# Binding a helical surface on a Mor transcription activator domain

The most distinctive residue of this site is a target leucine that meets two helices of the starting binder at once. The target is a Mor transcription activator domain-containing protein from Gammaproteobacteria, and the design is a 73-residue minibinder.

Target sequence: MEEKLQSLADKIARNKPLNVDEAASVAAILQILAQGFDPRPYFTPERDHAFPRVAADIVLYARIERARTHSTQAKALEITANQAGISITTAKRVYERVRNTYFQEK

Starting binder: MSIEEFYNKLGSSPLGKIIKVGIEVARKLAKKPSPELRAEFLEFLEKLAEGPSTPEEQKELMEMAEEILRKLN

The predicted pose of the binder on its target:
Amino acid sequence: MEEKLQSLADKIARNKPLNVDEAASVAAILQILAQGFDPRPYFTPERDHAFPRVAADIVLYARIERARTHSTQAKALEITANQAGISITTAKRVYERVRNTYFQEK
Amino acid sequence: MSIEEFYNKLGSSPLGKIIKVGIEVARKLAKKPSPELRAEFLEFLEKLAEGPSTPEEQKELMEMAEEILRKLN
């Protein structure tokens, strides 16, 4: 976990290109912070091998939230699912899981 | 590693500065919700996730982040 954050910080400090998974991870950290939550639980040793999936799920959530500024939730899910090449049912499941797991009201 | 330690380790590179400003914007949005500025920030995050590799892309992202931060101040 600390090794992952250290590796990201090292690459960023050296202005080295981030691969797709690394860039998505940084975007996920910023999105979690913007919601008022601590991103550190996503970098536990138990989740190291799952980290790219967690980051991808949060990025998908953010894309749906952006679409919702211009449409209904149903349309936002449809648009984002089509863009991502997944079913609307899958997009809805991911969206609700991320919201309920990471952004649920206390 | 704390988020403060992560912030400090990003250094002064162009990408590091962009992400530092992004962290500042995120913290302000967490305290002062603004649907319009949140939508602008999500647009910034989407471009950031594409992996800005050129100086021109990095400059554009920095300008986006700074403008959002200015509107939040």
């Amino acid at each position: 976990m600390e090794e992952k954050l250290q590796s990201l910080a090292d690459k960023i400090a050296r202005n080295k290109p981030l691969n797709v998974d690394e860039a998505a991870s940084v975007a996920a950290i910023l999105q979690i912070l913007a919601q008022g939550f601590d991103p550190r639980p996503y970098f536990t040793p138990e989740r190291d091998h799952a980290f790219p999936r967690v980051a991808a799920d949060i990025v998908l959530y953010a894309r749906i939230e952006r679409a919702r500024t211009h449409s209904t939730q149903a349309k936002a899910l449809e648009i984002t699912a089509n863009q991502a090449g997944i079913s609307i049912t899958t997009a809805k499941r991911v969206y609700e899981r991320v919201r309920n797991t990471y952004f649920q009201e206390k | 590693m704390s988020i403060e330690e992560f912030y400090n380790k990003l250094g002064s590179s162009p990408l590091g500065k962009i992400i530092k400003v992004g962290i500042e914007v995120a913290r302000k949005l967490a305290k002062k919700p603004s649907p319009e500025l949140r939508a602008e920030f999500l647009e910034f995050l989407e471009k950031l996730a594409e992996g800005p590799s050129t100086p021109e892309e990095q400059k554009e992202l920095m300008e986006m982040a700074e403008e959002i931060l200015r509107k939040l101040n």

That leucine is L30. Binder helix 2 lies against it and the neighbouring L33 and A34, helix 3 runs across to the target's R63 and R66, and helix 1 rests near the target's N-terminus. Every structure and every effect on binding here comes from a model's prediction, and none has been measured. Each mutant is compared with the parent, meaning the best design so far.

## Helix 2 against the target's leucines

The first mutant carries I23F, and its predicted affinity matches the parent's. The isoleucine packs against target L30 and L33, and the ring takes over the same partners, while binder K9 loses touch with target Q6. The extra bulk finds nothing new, and the parent stays.

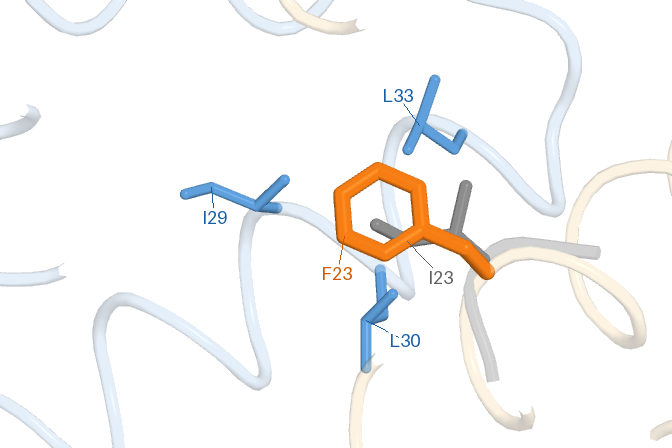
The I23F swap beside target I29, L30 and L33, with the old side chain gray, the new one orange and the target's residues blue. Here and below, any dashes link polar atoms that lie close in one sampled model; the text goes by what most predictions agree on, which may be fewer bonds.

## Helix 3 and the arginine flank

Next comes L42Y, and modelled affinity is maintained. The tyrosine keeps the leucine's contacts with target A62, E65 and R66, reaches Q31 and hydrogen bonds to Q35. That bond may only repay the cost of taking polar groups out of water, and the swap is not kept.

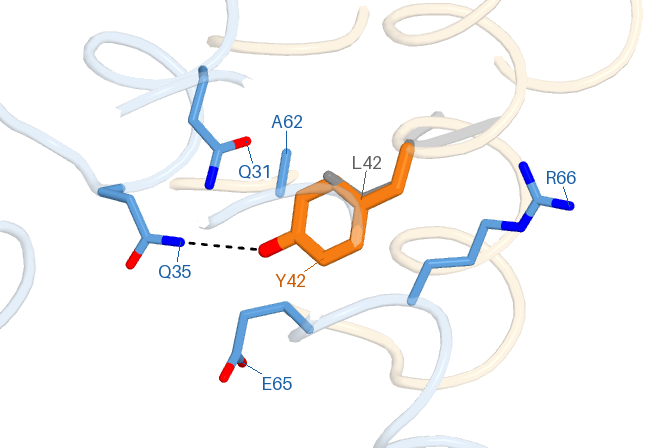
L42Y with target Q31, Q35, A62, E65 and R66.

As far as predicted binding goes, A49L is neutral. The alanine only grazes the target, whereas the leucine settles against target A23, A24, A27 and V59, and binder L48 picks up target V26. The contacts don't explain why this added packing earns nothing. Alanine stays.

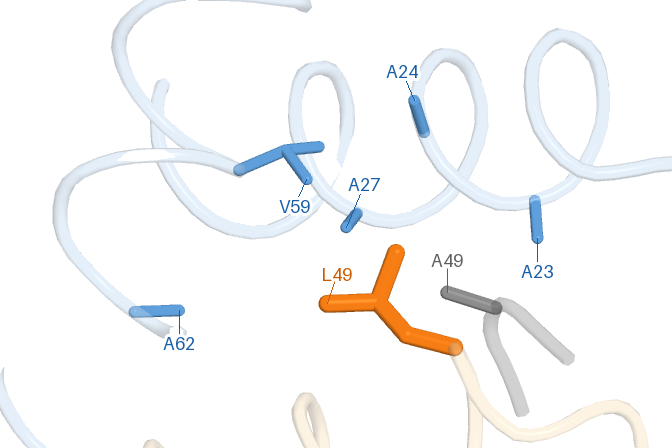
A49L among target A23, A24, A27, V59 and A62.

With E46L, computed binding improves. The glutamate forms salt bridges with target R63 and R66; the leucine packs against both and against A62, while binder L42 lets go of R66 and L48 meets target V26. Arginine has a long hydrocarbon stem, and covering it is probably worth more here than ion pairs that compete with water. This mutant becomes the parent.

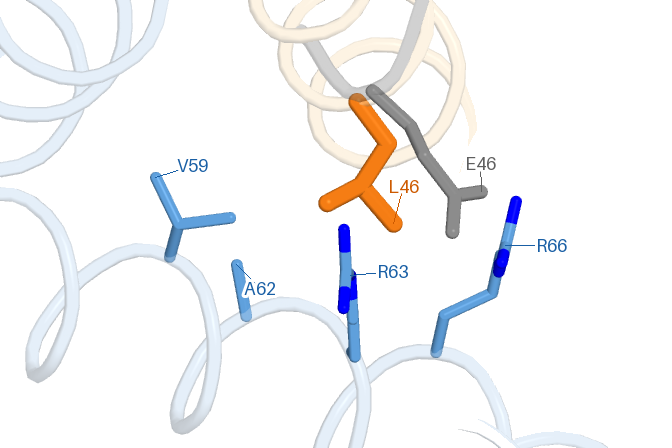
E46L with target V59, A62, R63 and R66.

The L45F mutant has lower predicted affinity than this parent. The leucine lies on target L30 and Q31. The ring keeps Q31 but leaves L30 for A27, I58, V59 and A62, and binder L48 shifts from target V26 to A27. The contacts alone don't account for the drop, and the swap is set aside.

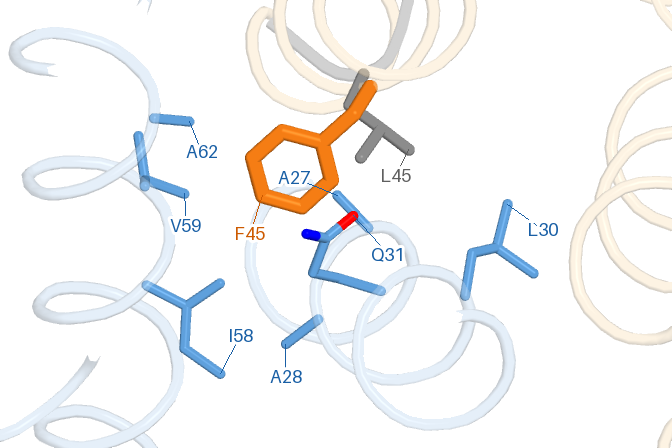
L45F with target A27, A28, L30, Q31, I58, V59 and A62.

For L42M, modelled affinity worsens. Leucine touches target A62 and E65, but methionine holds only A62. A slim, flexible chain presumably fills this spot less well than leucine or the tyrosine tried earlier, so leucine remains.

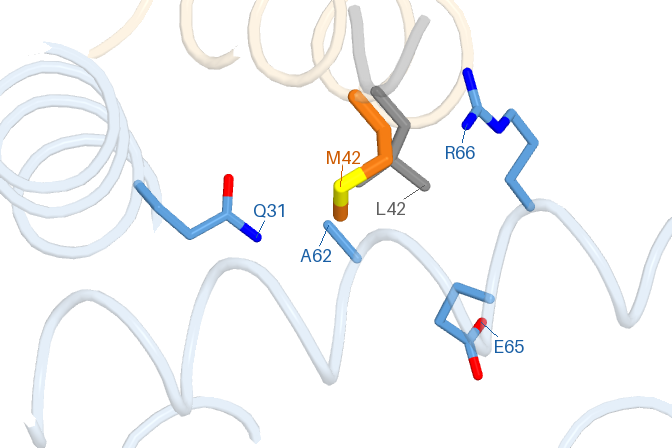
L42M near target Q31, A62, E65 and R66.

## Around target L30 and along helix 3

G22S is neutral for predicted binding. The glycine hardly reaches target L30, and the serine does rest on it. Binder R27 takes up target L33 as I23 releases it, and binder L48 loses target V26. These small exchanges appear to cancel, leaving the parent unchanged.

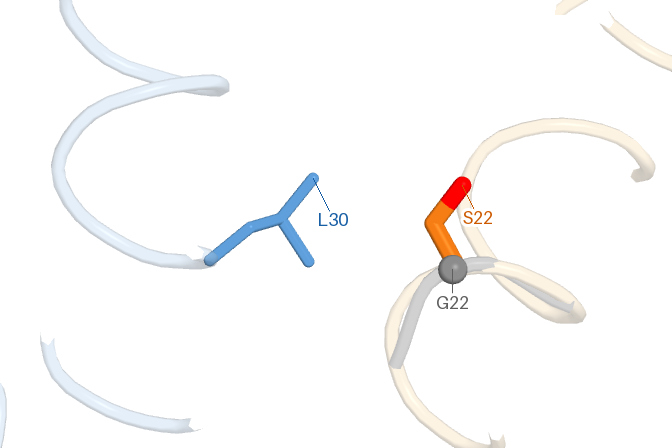
G22S next to target L30.

With A39V/L42K/F44L, computed binding weakens. The lysine gives up the leucine's packing on target A62 and turns to Y61 and F103, with salt bridges to E65 and E105. Positions 39 and 44 make little contact before or after. Binder E43 loses its salt bridge to target R66, and L46 slips off target R63 toward Y61, suggesting that helix 3 has shifted. No single swap can be blamed, and none is kept.

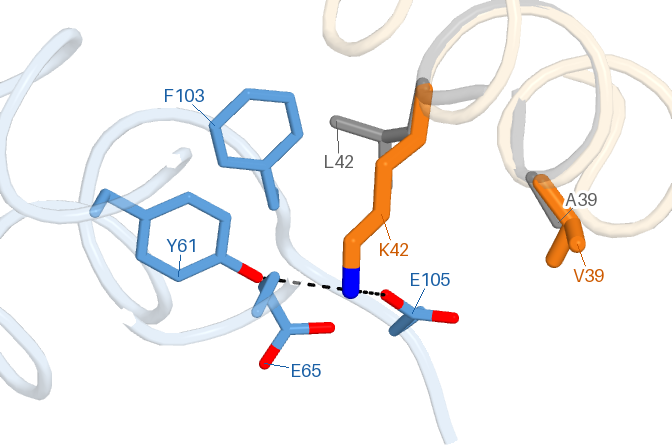
L42K and A39V with target Y61, E65, F103 and E105, the old binder laid onto the new pose.

The A26V/L45Q/A49K mutant has far lower predicted affinity, and the model cannot place it reliably. In the parent, binder A26 fits against target L33 and A34, L45 against L30 and Q31, and A49 against V59. Crowding the first site and putting polar groups into the other two could each do harm, but their effects can't be separated. The parent stands.

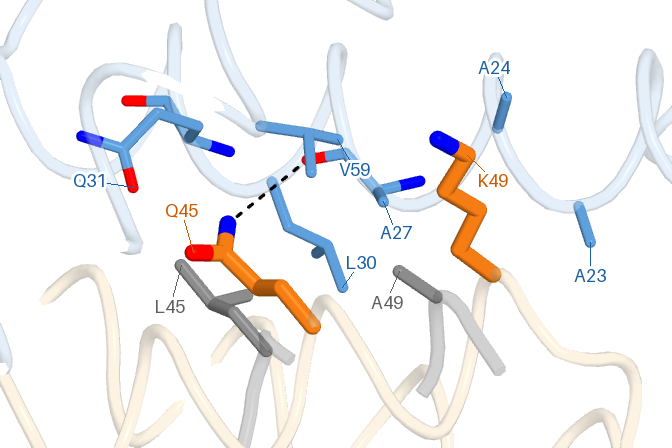
L45Q and A49K with target A23, A24, A27, L30, Q31 and V59.

## The binder's N-terminus and the hydrophobic centre

Next is M1S/I23F/G51A, and modelled affinity improves. Position 1 gives up its packing on target L5 and Q6, while binder S2 hydrogen bonds to target E2 and binder E5 to the backbone of target M1. F23 now reaches target I29 as well as L30 and L33. A51 touches target V20, where the glycine merely brushed A23. Binder P14 and L15 lose their contacts with target N15. I23F alone was neutral on the starting design, so the credit belongs to the set, and all three swaps carry forward.

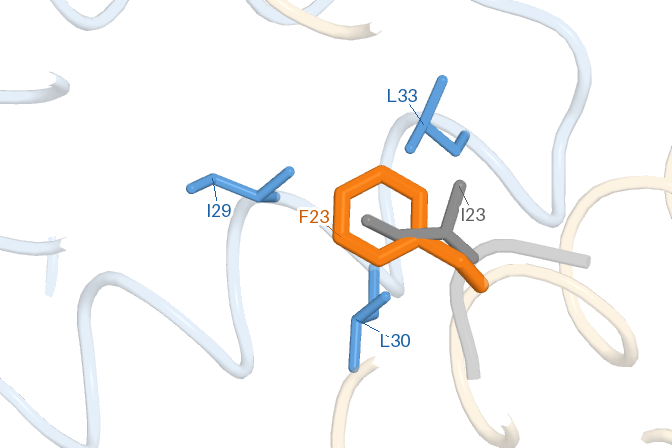
I23F with target I29, L30 and L33.

On this new parent, L45F is predicted to be beneficial. The leucine covers target A27, L30 and Q31; the ring leaves L30 and spreads over A27, A28, Q31, I58, V59 and A62, bridging two target helices. This time binder I19 gains target L30, while binder L29 meets target A34 and S1 meets R40, although A51 loses V20. The same swap hurt before M1S/I23F/G51A, so the ring probably pays only when the rest of the binder can settle around it. This is now the parent.

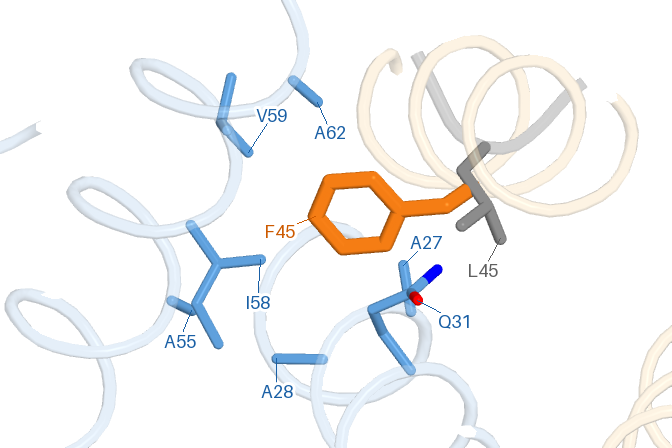
L45F with target A27, A28, Q31, A55, I58, V59 and A62.

## The two ends of helix 2

With G11I, computed binding weakens sharply, and no dependable pose emerges. The glycine sits in the loop before helix 2, only just touching target A13. A branched side chain may not fit there, or the turn may need glycine's backbone freedom. Glycine is retained.

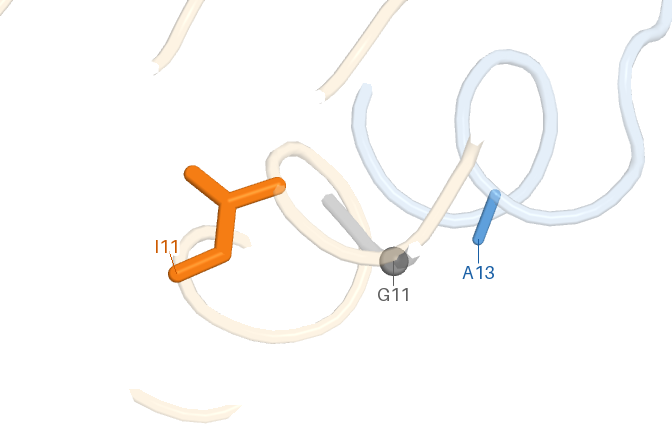
G11I beside target A13, the mutant laid onto the earlier design's pose.

The L29W mutant shows decreased predicted affinity. Tryptophan, like leucine, packs only on target A34. Binder R38 trades its hydrogen bond to the A34 backbone for a salt bridge with target E65, and binder I19 and F23 lose target L30 and I29, respectively. The bulky ring seems to disturb the seating of helix 2, and it is dropped.

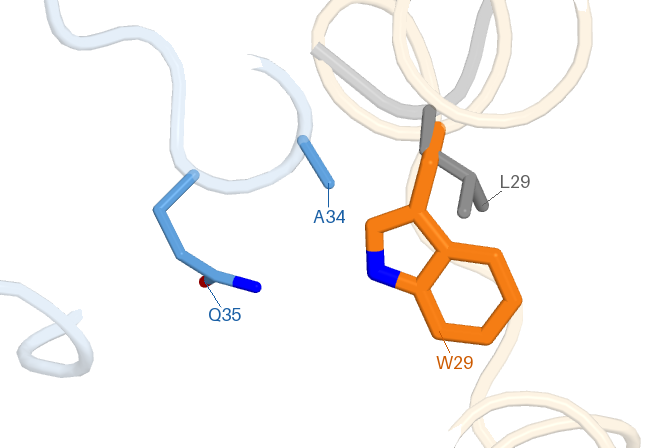
L29W near target A34 and Q35.

## The patch at target I29, L30 and L33

For F23Y, modelled affinity worsens greatly. Tyrosine keeps target L30 and L33 but loses I29. Binder Y7 moves onto target I29 and L30, and binder I19 comes off L30. The added hydroxyl probably finds no partner on this greasy patch and forces a rearrangement. Phenylalanine stays.

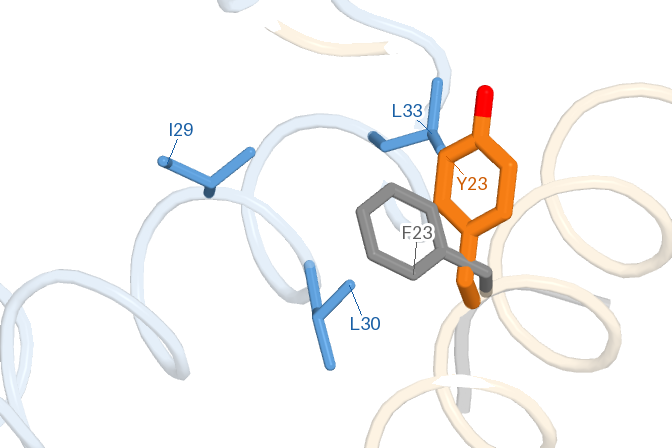
F23Y with target I29, L30 and L33.

As for predicted binding, F23M/L46I/L48I is strongly detrimental. Methionine loses the ring's contact with target I29, and I46 keeps target A62, R63 and R66 but loses V59. I48 adds target V26 and L30 to A27, while binder I19 loses L30. The changed side-chain shapes may loosen the centre, though the blame can't be apportioned, and the set is discarded.

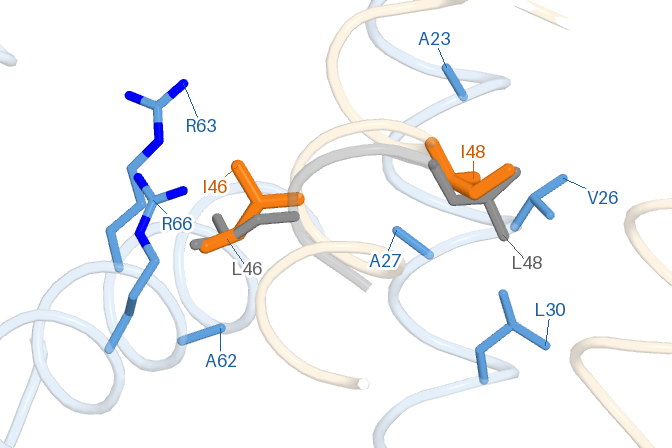
L46I and L48I with target A23, V26, A27, L30, A62, R63 and R66.

With F23V, computed binding is far weaker. Valine retains only target L30, giving up I29 and L33; binder I19 again loses L30, and S1 and I3 come away from target R40. Valine is probably too short to span the patch, and the parent is kept.

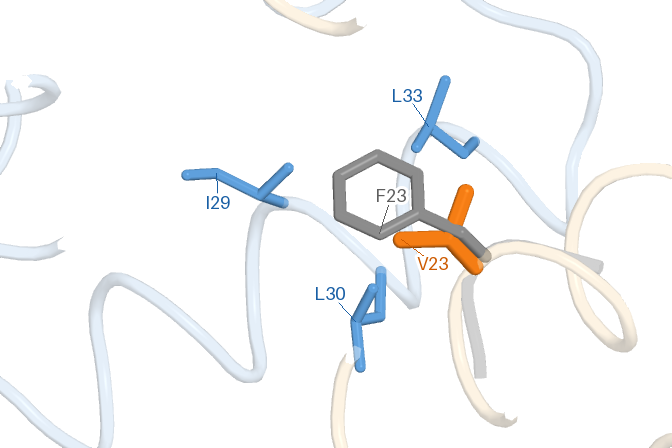
F23V with target I29, L30 and L33.

## The whole interface

The best design overall is M1S/I23F/L45F/E46L/G51A. It is predicted to bind far better than the start, with a confidently modelled interface.

Final binder: SSIEEFYNKLGSSPLGKIIKVGFEVARKLAKKPSPELRAEFLEFFLKLAEAPSTPEEQKELMEMAEEILRKLN

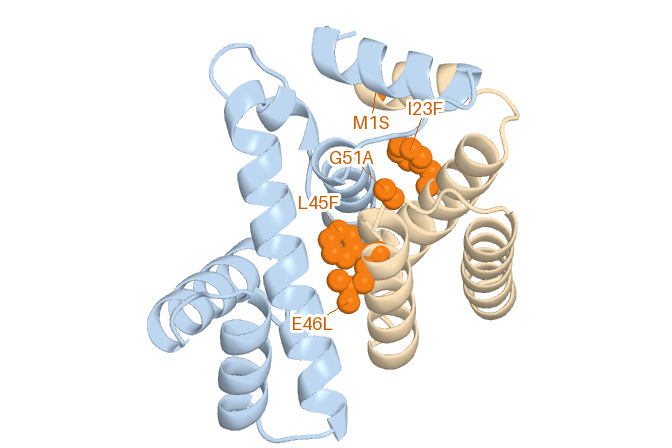
The final complex, with the target pale blue, the binder pale orange and the side chains that differ from the start as orange spheres.

The predictions favor a continuous hydrophobic face. Binder F6, L10, L15 and I19 cover the target from L5 through I12 to V26 and L30. Position 23 needs a large nonpolar side chain, in the final setting a phenylalanine spanning target I29, L30 and L33. Phenylalanine also suits position 45, between target A27 and V59, but only with supporting swaps in place. Leucine is preferred to glutamate at 46, against the target's arginines, and leucine or tyrosine serves at 42. Polar contacts line the rim: binder E43 with target R66, and binder S13 and R38 with the backbone of target I12 and A34.

The models argue against tyrosine or valine at binder position 23, methionine at 42, tryptophan at 29 and isoleucine in place of G11. Polar side chains at 45 and 49, and lysine at 42, are suspect too, though they were tried only alongside other swaps.